Substitutions in a minibinder modelled against the methyltransferase RsmD

The target is the 16S rRNA (guanine(966)-N(2))-methyltransferase RsmD from Flavobacteriales, possibly a single domain of it: MRIISGKFKGRKINYTNLRNVRPTTDRTKESLFNILNQYFIFEQINALDLFSGSGNISYELASRGVTKITSVEKNIKCIKFIYNISKTLDIKLNIVNSSVLKFLNATKLKFDLIIADPPYSHSKEEIQALIDLVFRKNILNKNGILIIEHHKKSIISDHELLFDTRTYGTNSLSFFK

The starting design is a 77-residue minibinder: MTTEEALEIAVERFIKKHPGSNAELVALAIQDIEEVLEENPNFISDDDPDGADALEELADLFLEDYKAEYRRRKAAQ

The two are predicted to dock like this:
């Protein structure tokens, strides 16, 4: 994977030792961050990266100037990888080893931006439960945005809080507020 | 169980699991998980029943890296 913009622009990160990890493509990541620039001043936001995996989104956030980043991941091999990359890049991440649902139920933190890339094994119902939990627990600050990467065939278009969807190949980004 | 108690349990289990390992490498792995917790105060929650297991597994992974690096240096001599 490659960091697209900011302090670490062009930096390549080798994740080949992480099995069953699929980072967001460069095309999808570039489009996501172009949209985010319209909503946020990155230096001023508190960001949450759910299902962080290789840490792809967290590193891009940091590179573009986000200083308050929480990375939540259940898999300890991914956690160790994220920790090592954060040391190599000299970036500050708040790294959390937890399932996403356990974290969301327990956290007292609020966020301006939440990005989630749940594994394809998550059903539509599990994705909807995730969305509902974020809003029921008031985890987003005012004007905050939840973004979920999902397979384009996963139908979540009925959700009341959905305000935008963008599709890139087989994957979509859905935006909730 | 507090995060400090989970760490104590994990360190005890980790040491007992590696009785033949190089003591310096074992100590480095322990230092690494201590540093992770110091730098990431929300790494595991208090009362997490899996917290000690997670920290022990993390120490195992750090030790594997140190052992691999040690072997590479010996092979290069």
């Amino acid at each position: 994977m490659r960091i697209i913009s900011g302090k670490f622009k062009g930096r390549k990160i080798n994740y080949t030792n992480l099995r069953n990890v699929r980072p967001t493509t460069d095309r999808t990541k570039e489009s996501l961050f172009n949209i985010l620039n319209q909503y946020f001043i990155f230096e001023q936001i508190n960001a949450l990266d759910l299902f962080s995996g290789s840490g792809n989104i967290s590193y891009e956030l940091a590179s573009r100037g986000v200083t308050k980043i929480t990375s939540v991941e259940k898999n300890i091999k991914c956690i160790k990888f994220i920790y090592n990359i954060s040391k190599t890049l000299d970036i500050k991440l708040n790294i959390v080893n937890s399932s996403v649902l356990k974290f969301l139920n327990a956290t007292k933190l609020k966020f301006d931006l939440i990005i989630a890339d749940p594994p394809y094994s998550h059903s539509k119902e599990e994705i909807q439960a995730l969305i509902d939990l974020v809003f029921r627990k008031n985890i987003l600050n005012k004007n905050g945005i939840l973004i979920i990467e999902h397979h384009k065939k996963s139908i979540i278009s009925d959700h009341e809080l959905l305000f935008d969807t963008r599709t890139y190949g087989t994957n979509s980004l859905s935006f909730f507020k | 169980m507090t995060t400090e108690e989970a760490l104590e349990i994990a360190v005890e289990r980790f040491i007992k699991k590696h009785p033949g390992s190089n003591a310096e490498l074992v100590a480095l792995a322990i230092q690494d998980i201590e540093e992770v917790l110091e730098e990431n105060p929300n790494f595991i929650s208090d009362d997490d029943p899996d917290g000690a297991d997670a920290l022990e597994e993390l120490a195992d992974l750090f030790l594997e890296d140190y052992k691999a690096e040690y072997r590479r240096r010996k092979a290069a001599q």

The site on the target combines a helical face with a neighbouring strand. The helix presents hydrophobic I76 and I79, aromatic Y83, and the lysines K77, K80 and K87. The strand runs from N94 to N97, with K102 further along the chain. All structures and binding effects described here are computed estimates, and only experiments could confirm them.

At the start, the binder's second helix places V36 against target Y83 and directs E35 and E39 toward target K87. The following loop, carrying N40, N42 and F43, lies along the target strand, while D48 reaches target K102. From the binder's third helix, E57, L58, L61 and F62 pack on the target helix, and D65 forms a salt bridge with target K80. Substitutions always refer to the binder, and each step is made on the best design so far and compared with it.

1. With E39D+F43L, computed binding goes up. At position 39, in the second helix, the shorter aspartate keeps the hydrogen bond to target Y83 and the salt bridge to K87. It gives up a backbone hydrogen bond with target K92 but now packs on Y83. In the loop, L43 still packs on target I95 and N97 and pairs its backbone with that of N97, although it loses the phenylalanine's contact with I79. Elsewhere, binder A54 settles against target I76 and binder F62 leaves Y83. The smaller side chains may let the surfaces seat better, but neither can be credited alone. Both are carried forward.

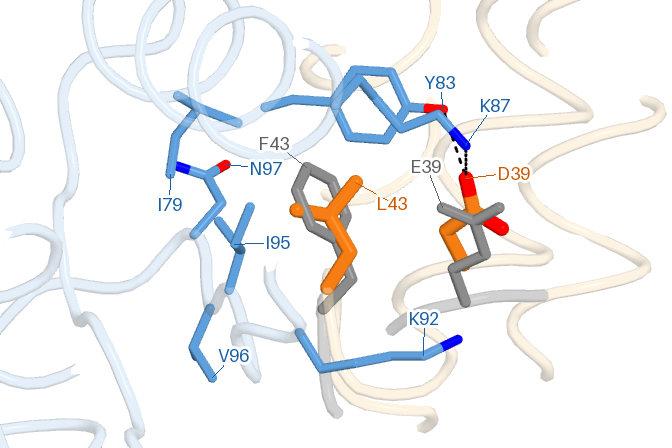
F43L and E39D near target I79, Y83, K87, I95 and N97, with old side chains in gray, new ones in orange and target residues in blue. Dashes in these pictures mark polar contacts in a single prediction; some don't hold up in repeat predictions, and the text doesn't count them.

2. N42S+D48W comes out behind in the prediction. Both positions lie in the binder loop. N42 hydrogen-bonds to target N94, whereas the shorter serine only brushes the strand. D48 forms a salt bridge with target K102, whereas the uncharged tryptophan finds no lasting partner. Binder A54 also slips off target I76. Losing these polar links with nothing in return plausibly explains the decline, and the step 1 design stays.

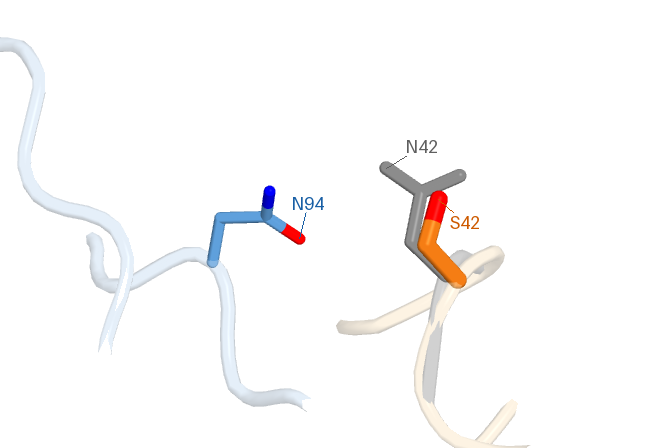
N42S beside target N94.

3. Computed binding falls steeply with L43I+F62L. Isoleucine at 43 keeps the backbone pairing with target N97, but packs on I79 in place of I95 and N97. Binder N40 also loses its hydrogen bond to the I95 backbone, and A54 its contact with I76. In the third helix, L62 rests on target K80 as the phenylalanine does. Isoleucine branches right next to the main chain, which may disturb how the loop lies on the strand, though the loss of the ring at 62 could also contribute. Neither is kept.

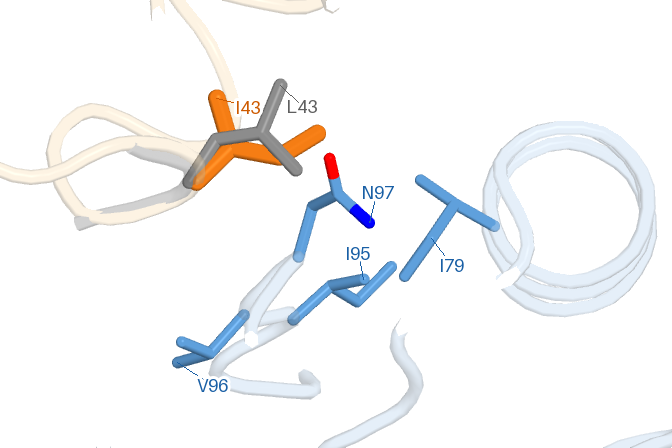
L43I with target I79, I95, V96 and N97.

4. D39A+P49R+E57L+L61V lands far behind in the prediction. Alanine cannot make the bonds of D39 to target Y83 and K87, and merely grazes the tyrosine. In the loop, proline 49 is at the fringe of target K102, and arginine there makes no stable contact. L57 still packs on target I76, and V61 on I76, K77 and K80, while binder A54 loses I76. The missing carboxylate at 39 is the most visible damage. The set also removes the acid at 57 and adds a positive charge near a lysine-rich surface, so the cost may be shared. All are discarded.

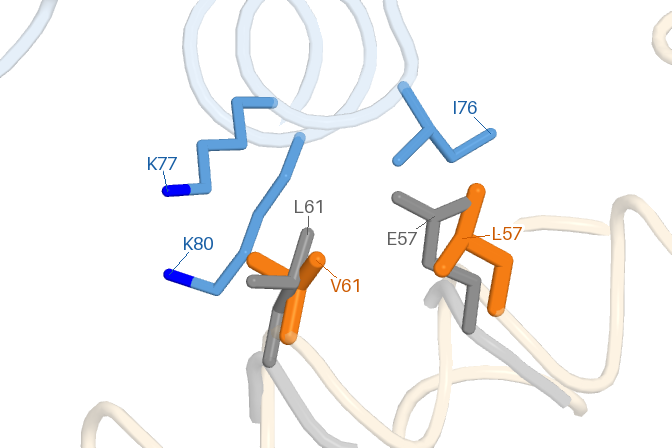
L61V and E57L against target I76, K77 and K80.

5. For E57Y+F62L, computed binding goes down. Both lie in the third helix and keep their partners: position 57 packs on target I76, and position 62 on K80. The contacts therefore do not explain the result. F62L has now appeared in two unfavourable combinations, hinting that a flat ring suits the long hydrocarbon stem of K80 better than leucine does. The step 1 design remains the best so far.

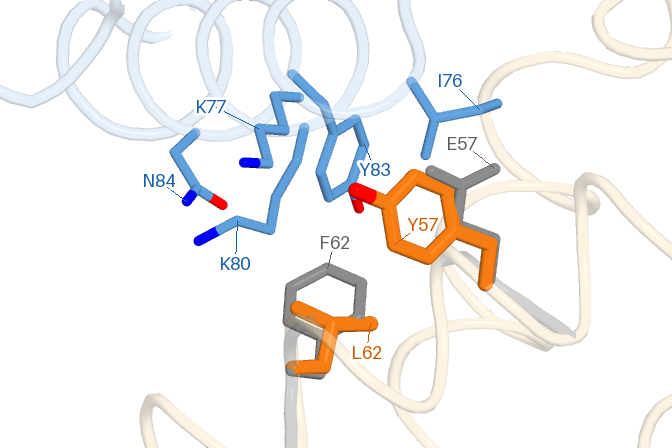
F62L and E57Y facing target I76, K77, K80, Y83 and N84.

6. E35R+L58F brings a large drop in predicted binding. In the second helix, arginine gives up the salt bridge between E35 and target K87 and only skims Y83. In the third helix, L58 packs on target I76 and K80, and phenylalanine extends that contact to I79. Touching more of the target need not mean fitting it better, since a rigid ring may crowd a space that leucine already fills. This step cannot separate the two effects, and the pair is dropped.

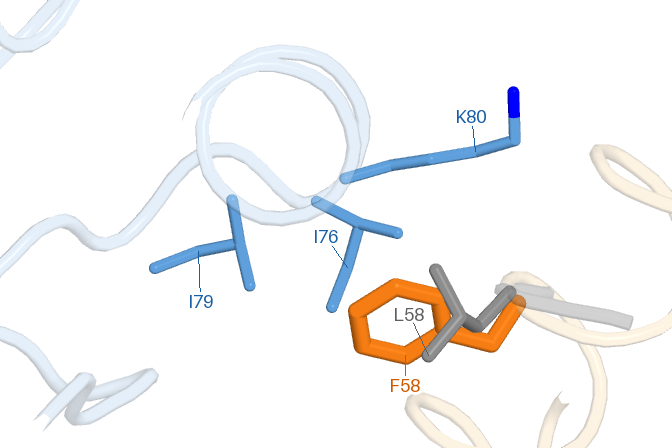
L58F next to target I76, I79 and K80.

7. The prediction puts E35Y+N40Q+D48S+L58F behind. Tyrosine at 35 loses the salt bridge to target K87, and serine at 48 loses the one to K102. N40 packs on target I95 and hydrogen-bonds to its backbone; the longer glutamine does the same while also packing on Y83 and bonding to the L93 backbone. F58 again reaches target I79, and binder N42 gains packing on N94, but binder D39 loses its hydrogen bond to Y83. The added contacts apparently fail to offset the lost polar ones or any crowding at 58. None of these substitutions is retained.

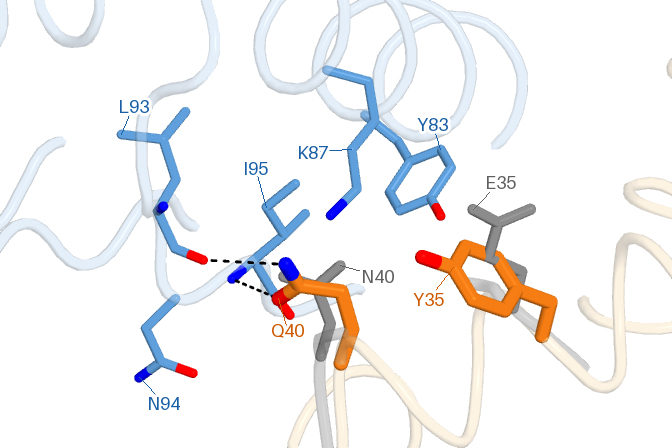
N40Q and E35Y with target Y83, K87, L93, N94 and I95.

8. V36Y+A54Y comes out far behind in the prediction, and the binder no longer has a reliable modelled position on the target. Before the change, V36 in the second helix packs on target Y83, and A54 in the third helix on I76. Both are small side chains close against the target helix, so a likely reading is that one or both sites lack room for a tyrosine. The best design so far is unchanged.

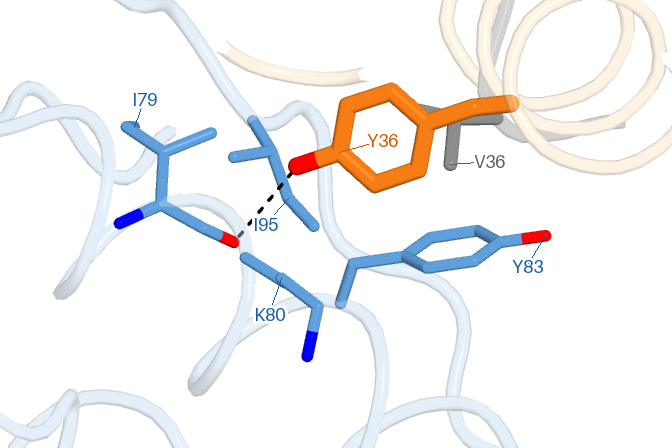
V36Y among target I79, K80, Y83 and I95.

9. Computed binding also drops sharply for V36A+N40R+D48E+E57R, and the placement of the binder is again too uncertain to assign contacts. Alanine trims the side chain that packs on target Y83, and glutamate lengthens the one that pairs with K102. Arginines replace N40, which lies against target I95, and E57, which lies against I76. Extra bulk and positive charge near a lysine-rich helix could be at fault, as could thinner packing at 36. The set is not carried forward.

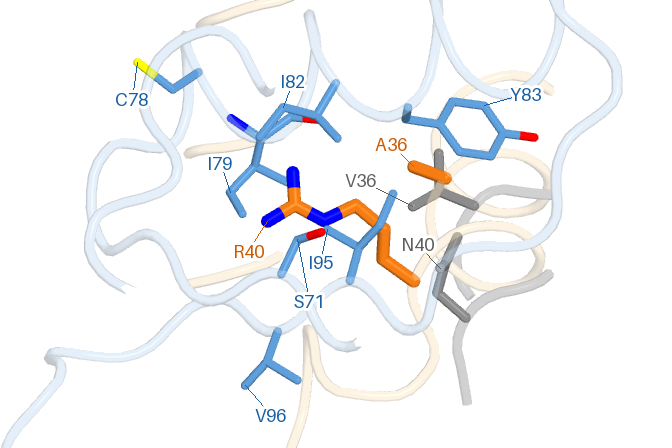
N40R and V36A, laid onto the earlier design's pose, with target residues including I79, Y83, I95 and V96.

10. With E35M+L58W, computed binding goes down a long way. Methionine has no charge to pair with target K87 and hardly reaches Y83. Tryptophan at 58 spreads across target I76, I79, K80 and Y83, while binder A54 loses I76, as though the ring were propping the helices apart. Each aromatic at 58 has come with a decline, but always alongside a change at 35, so the cause remains ambiguous. The step 1 design stands.

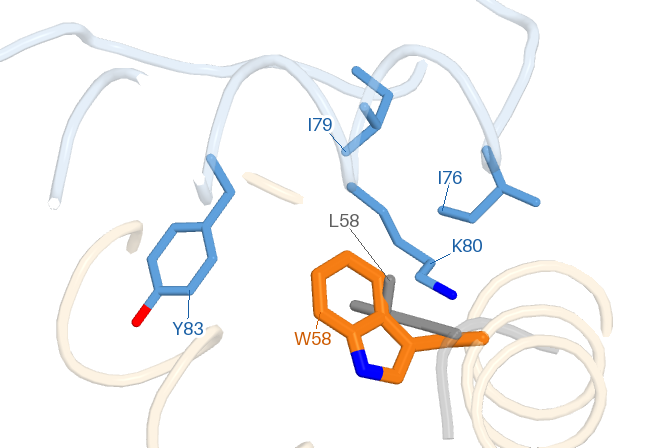
L58W across target I76, I79, K80 and Y83.

11. E35R+N40T comes out ahead in the prediction. As in step 6, R35 forfeits the salt bridge to target K87 and makes only glancing contact with Y83. T40 keeps the packing on target I95 but, in this model, lacks the asparagine's hydrogen bond to its backbone. The contacts offer no clear reason for the gain, although threonine's methyl group may suit the hydrophobic I95. Evidently the E35 salt bridge is dispensable in this setting, which shifts suspicion in steps 6, 7 and 10 toward the rings at 58. Both substitutions join the best design so far.

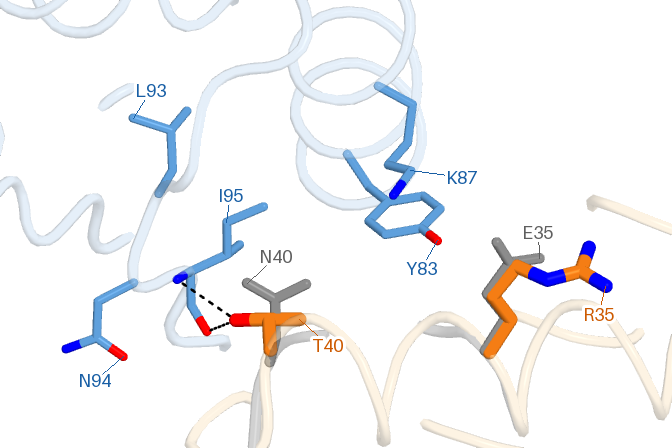
N40T and E35R near target Y83, K87, L93, N94 and I95.

12. A54D+F62I lowers computed binding substantially. In the updated design, A54 sits just at the edge of contact with target I76 and N97, and aspartate there gains a hydrogen bond to N97. I62 packs on target K80, as F62 does. The new bond may not repay the cost of drawing a charged group out of water beside hydrophobic I76. Isoleucine also removes the ring at 62 and favours helices only moderately. The step 11 design is retained.

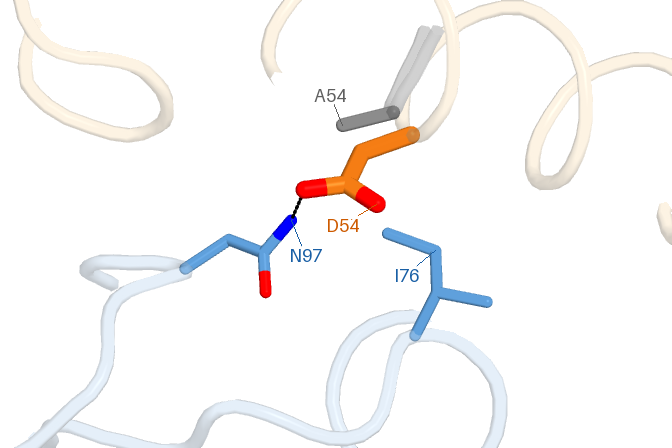
A54D with target I76 and N97.

13. L43Y+A54V falls well behind in the prediction, with no dependable binding arrangement. In the best design so far, L43 packs on target I79, I95 and N97 and pairs its backbone with both I95 and N97, while A54 lies near I76 and N97. The starting design accommodates phenylalanine at 43, so a ring alone is an unlikely explanation. Tyrosine's hydroxyl, the branched valine at 54, or their combined bulk beside N97 may prevent the loop from seating. Neither is adopted.

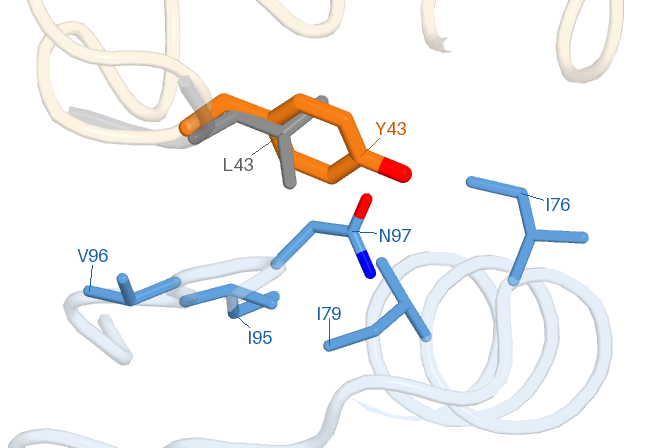
L43Y among target I76, I79, I95, V96 and N97.

14. Computed binding rises with T3V+E4K+I15K+A52V. Positions 3, 4 and 15 belong to the first helix and 52 to the third, and none has a persistent target contact before or after. The interface change is indirect: binder D50 gains a salt bridge with target K102, already the partner of D48. A small adjustment of the binder's fold may bring D50 into reach, but no single substitution can be identified as responsible. The whole set is carried forward.

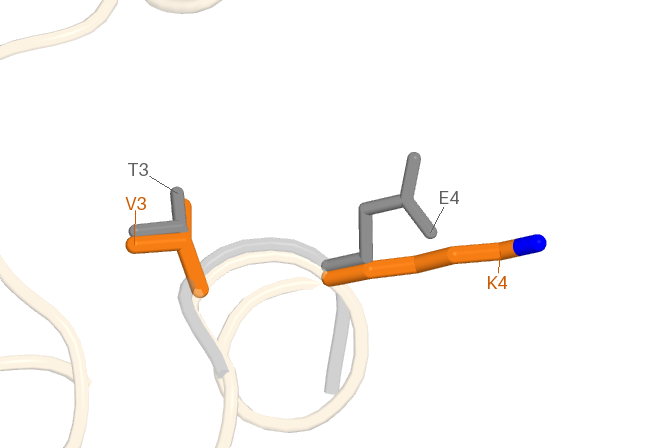
T3V and E4K, with no target residue close enough to be drawn.

15. A54F+L58N sends computed binding far down, and the model cannot place the binder with confidence. Phenylalanine introduces a large ring where alanine only just meets target I76 and N97. Asparagine puts a polar amide where leucine packs on target I76 and K80. Crowding at 54 and lost hydrophobic packing at 58 are both plausible causes, and the step 14 design stays.

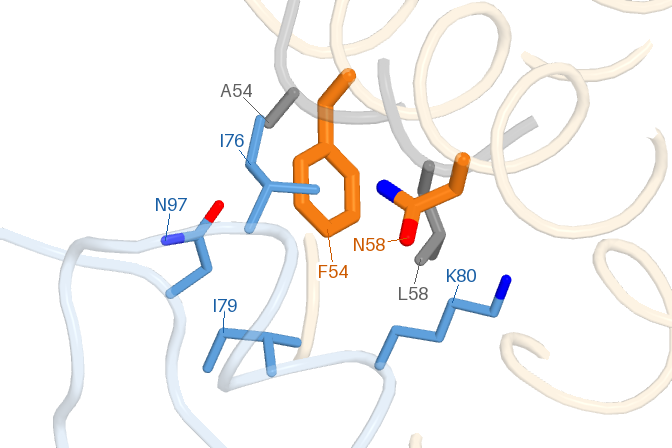
L58N and A54F with target I76, I79, K80 and N97.

The best design overall is that of step 14, carrying T3V+E4K+I15K+E35R+E39D+N40T+F43L+A52V. Its predicted binding is far better than that of the start, and its interface is modelled with confidence. In this model, T40 does hydrogen-bond to the backbone of target I95.

Its sequence is: MTVKEALEIAVERFKKKHPGSNAELVALAIQDIERVLEDTPNLISDDDPDGVDALEELADLFLEDYKAEYRRRKAAQ

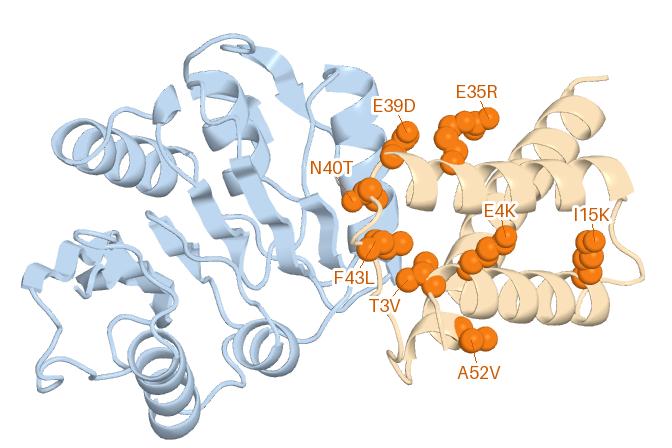
The whole final complex, with the target in pale blue, the binder in pale orange and the side chains that differ from the start as orange spheres.

The predictions favour a binder that grips the target helix and strand together with closely fitted side chains, though every preference here is inferred from combined substitutions. Against the helix, they favour hydrophobic V36 on target Y83, L58 and L61 over target I76 and K80, and aromatic F62 on K80, with E57 beside I76 and a small alanine at 54. Along the strand, they favour compact T40 against target I95, the N42 amide bonding to N94, and L43 pairing its backbone with I95 and N97.

Around this packing, the favoured design meets the target's lysines with acids: D39 for K87, with a hydrogen bond to Y83 as well, D65 for K80, and D48 and D50 for K102. Position 35 need not be acidic. The predictions weigh against larger residues at 54, rings or a polar amide at 58, tyrosine or alanine at 36, isoleucine or tyrosine at 43, losing the ring at 62, and removing the acids at 39 or 48.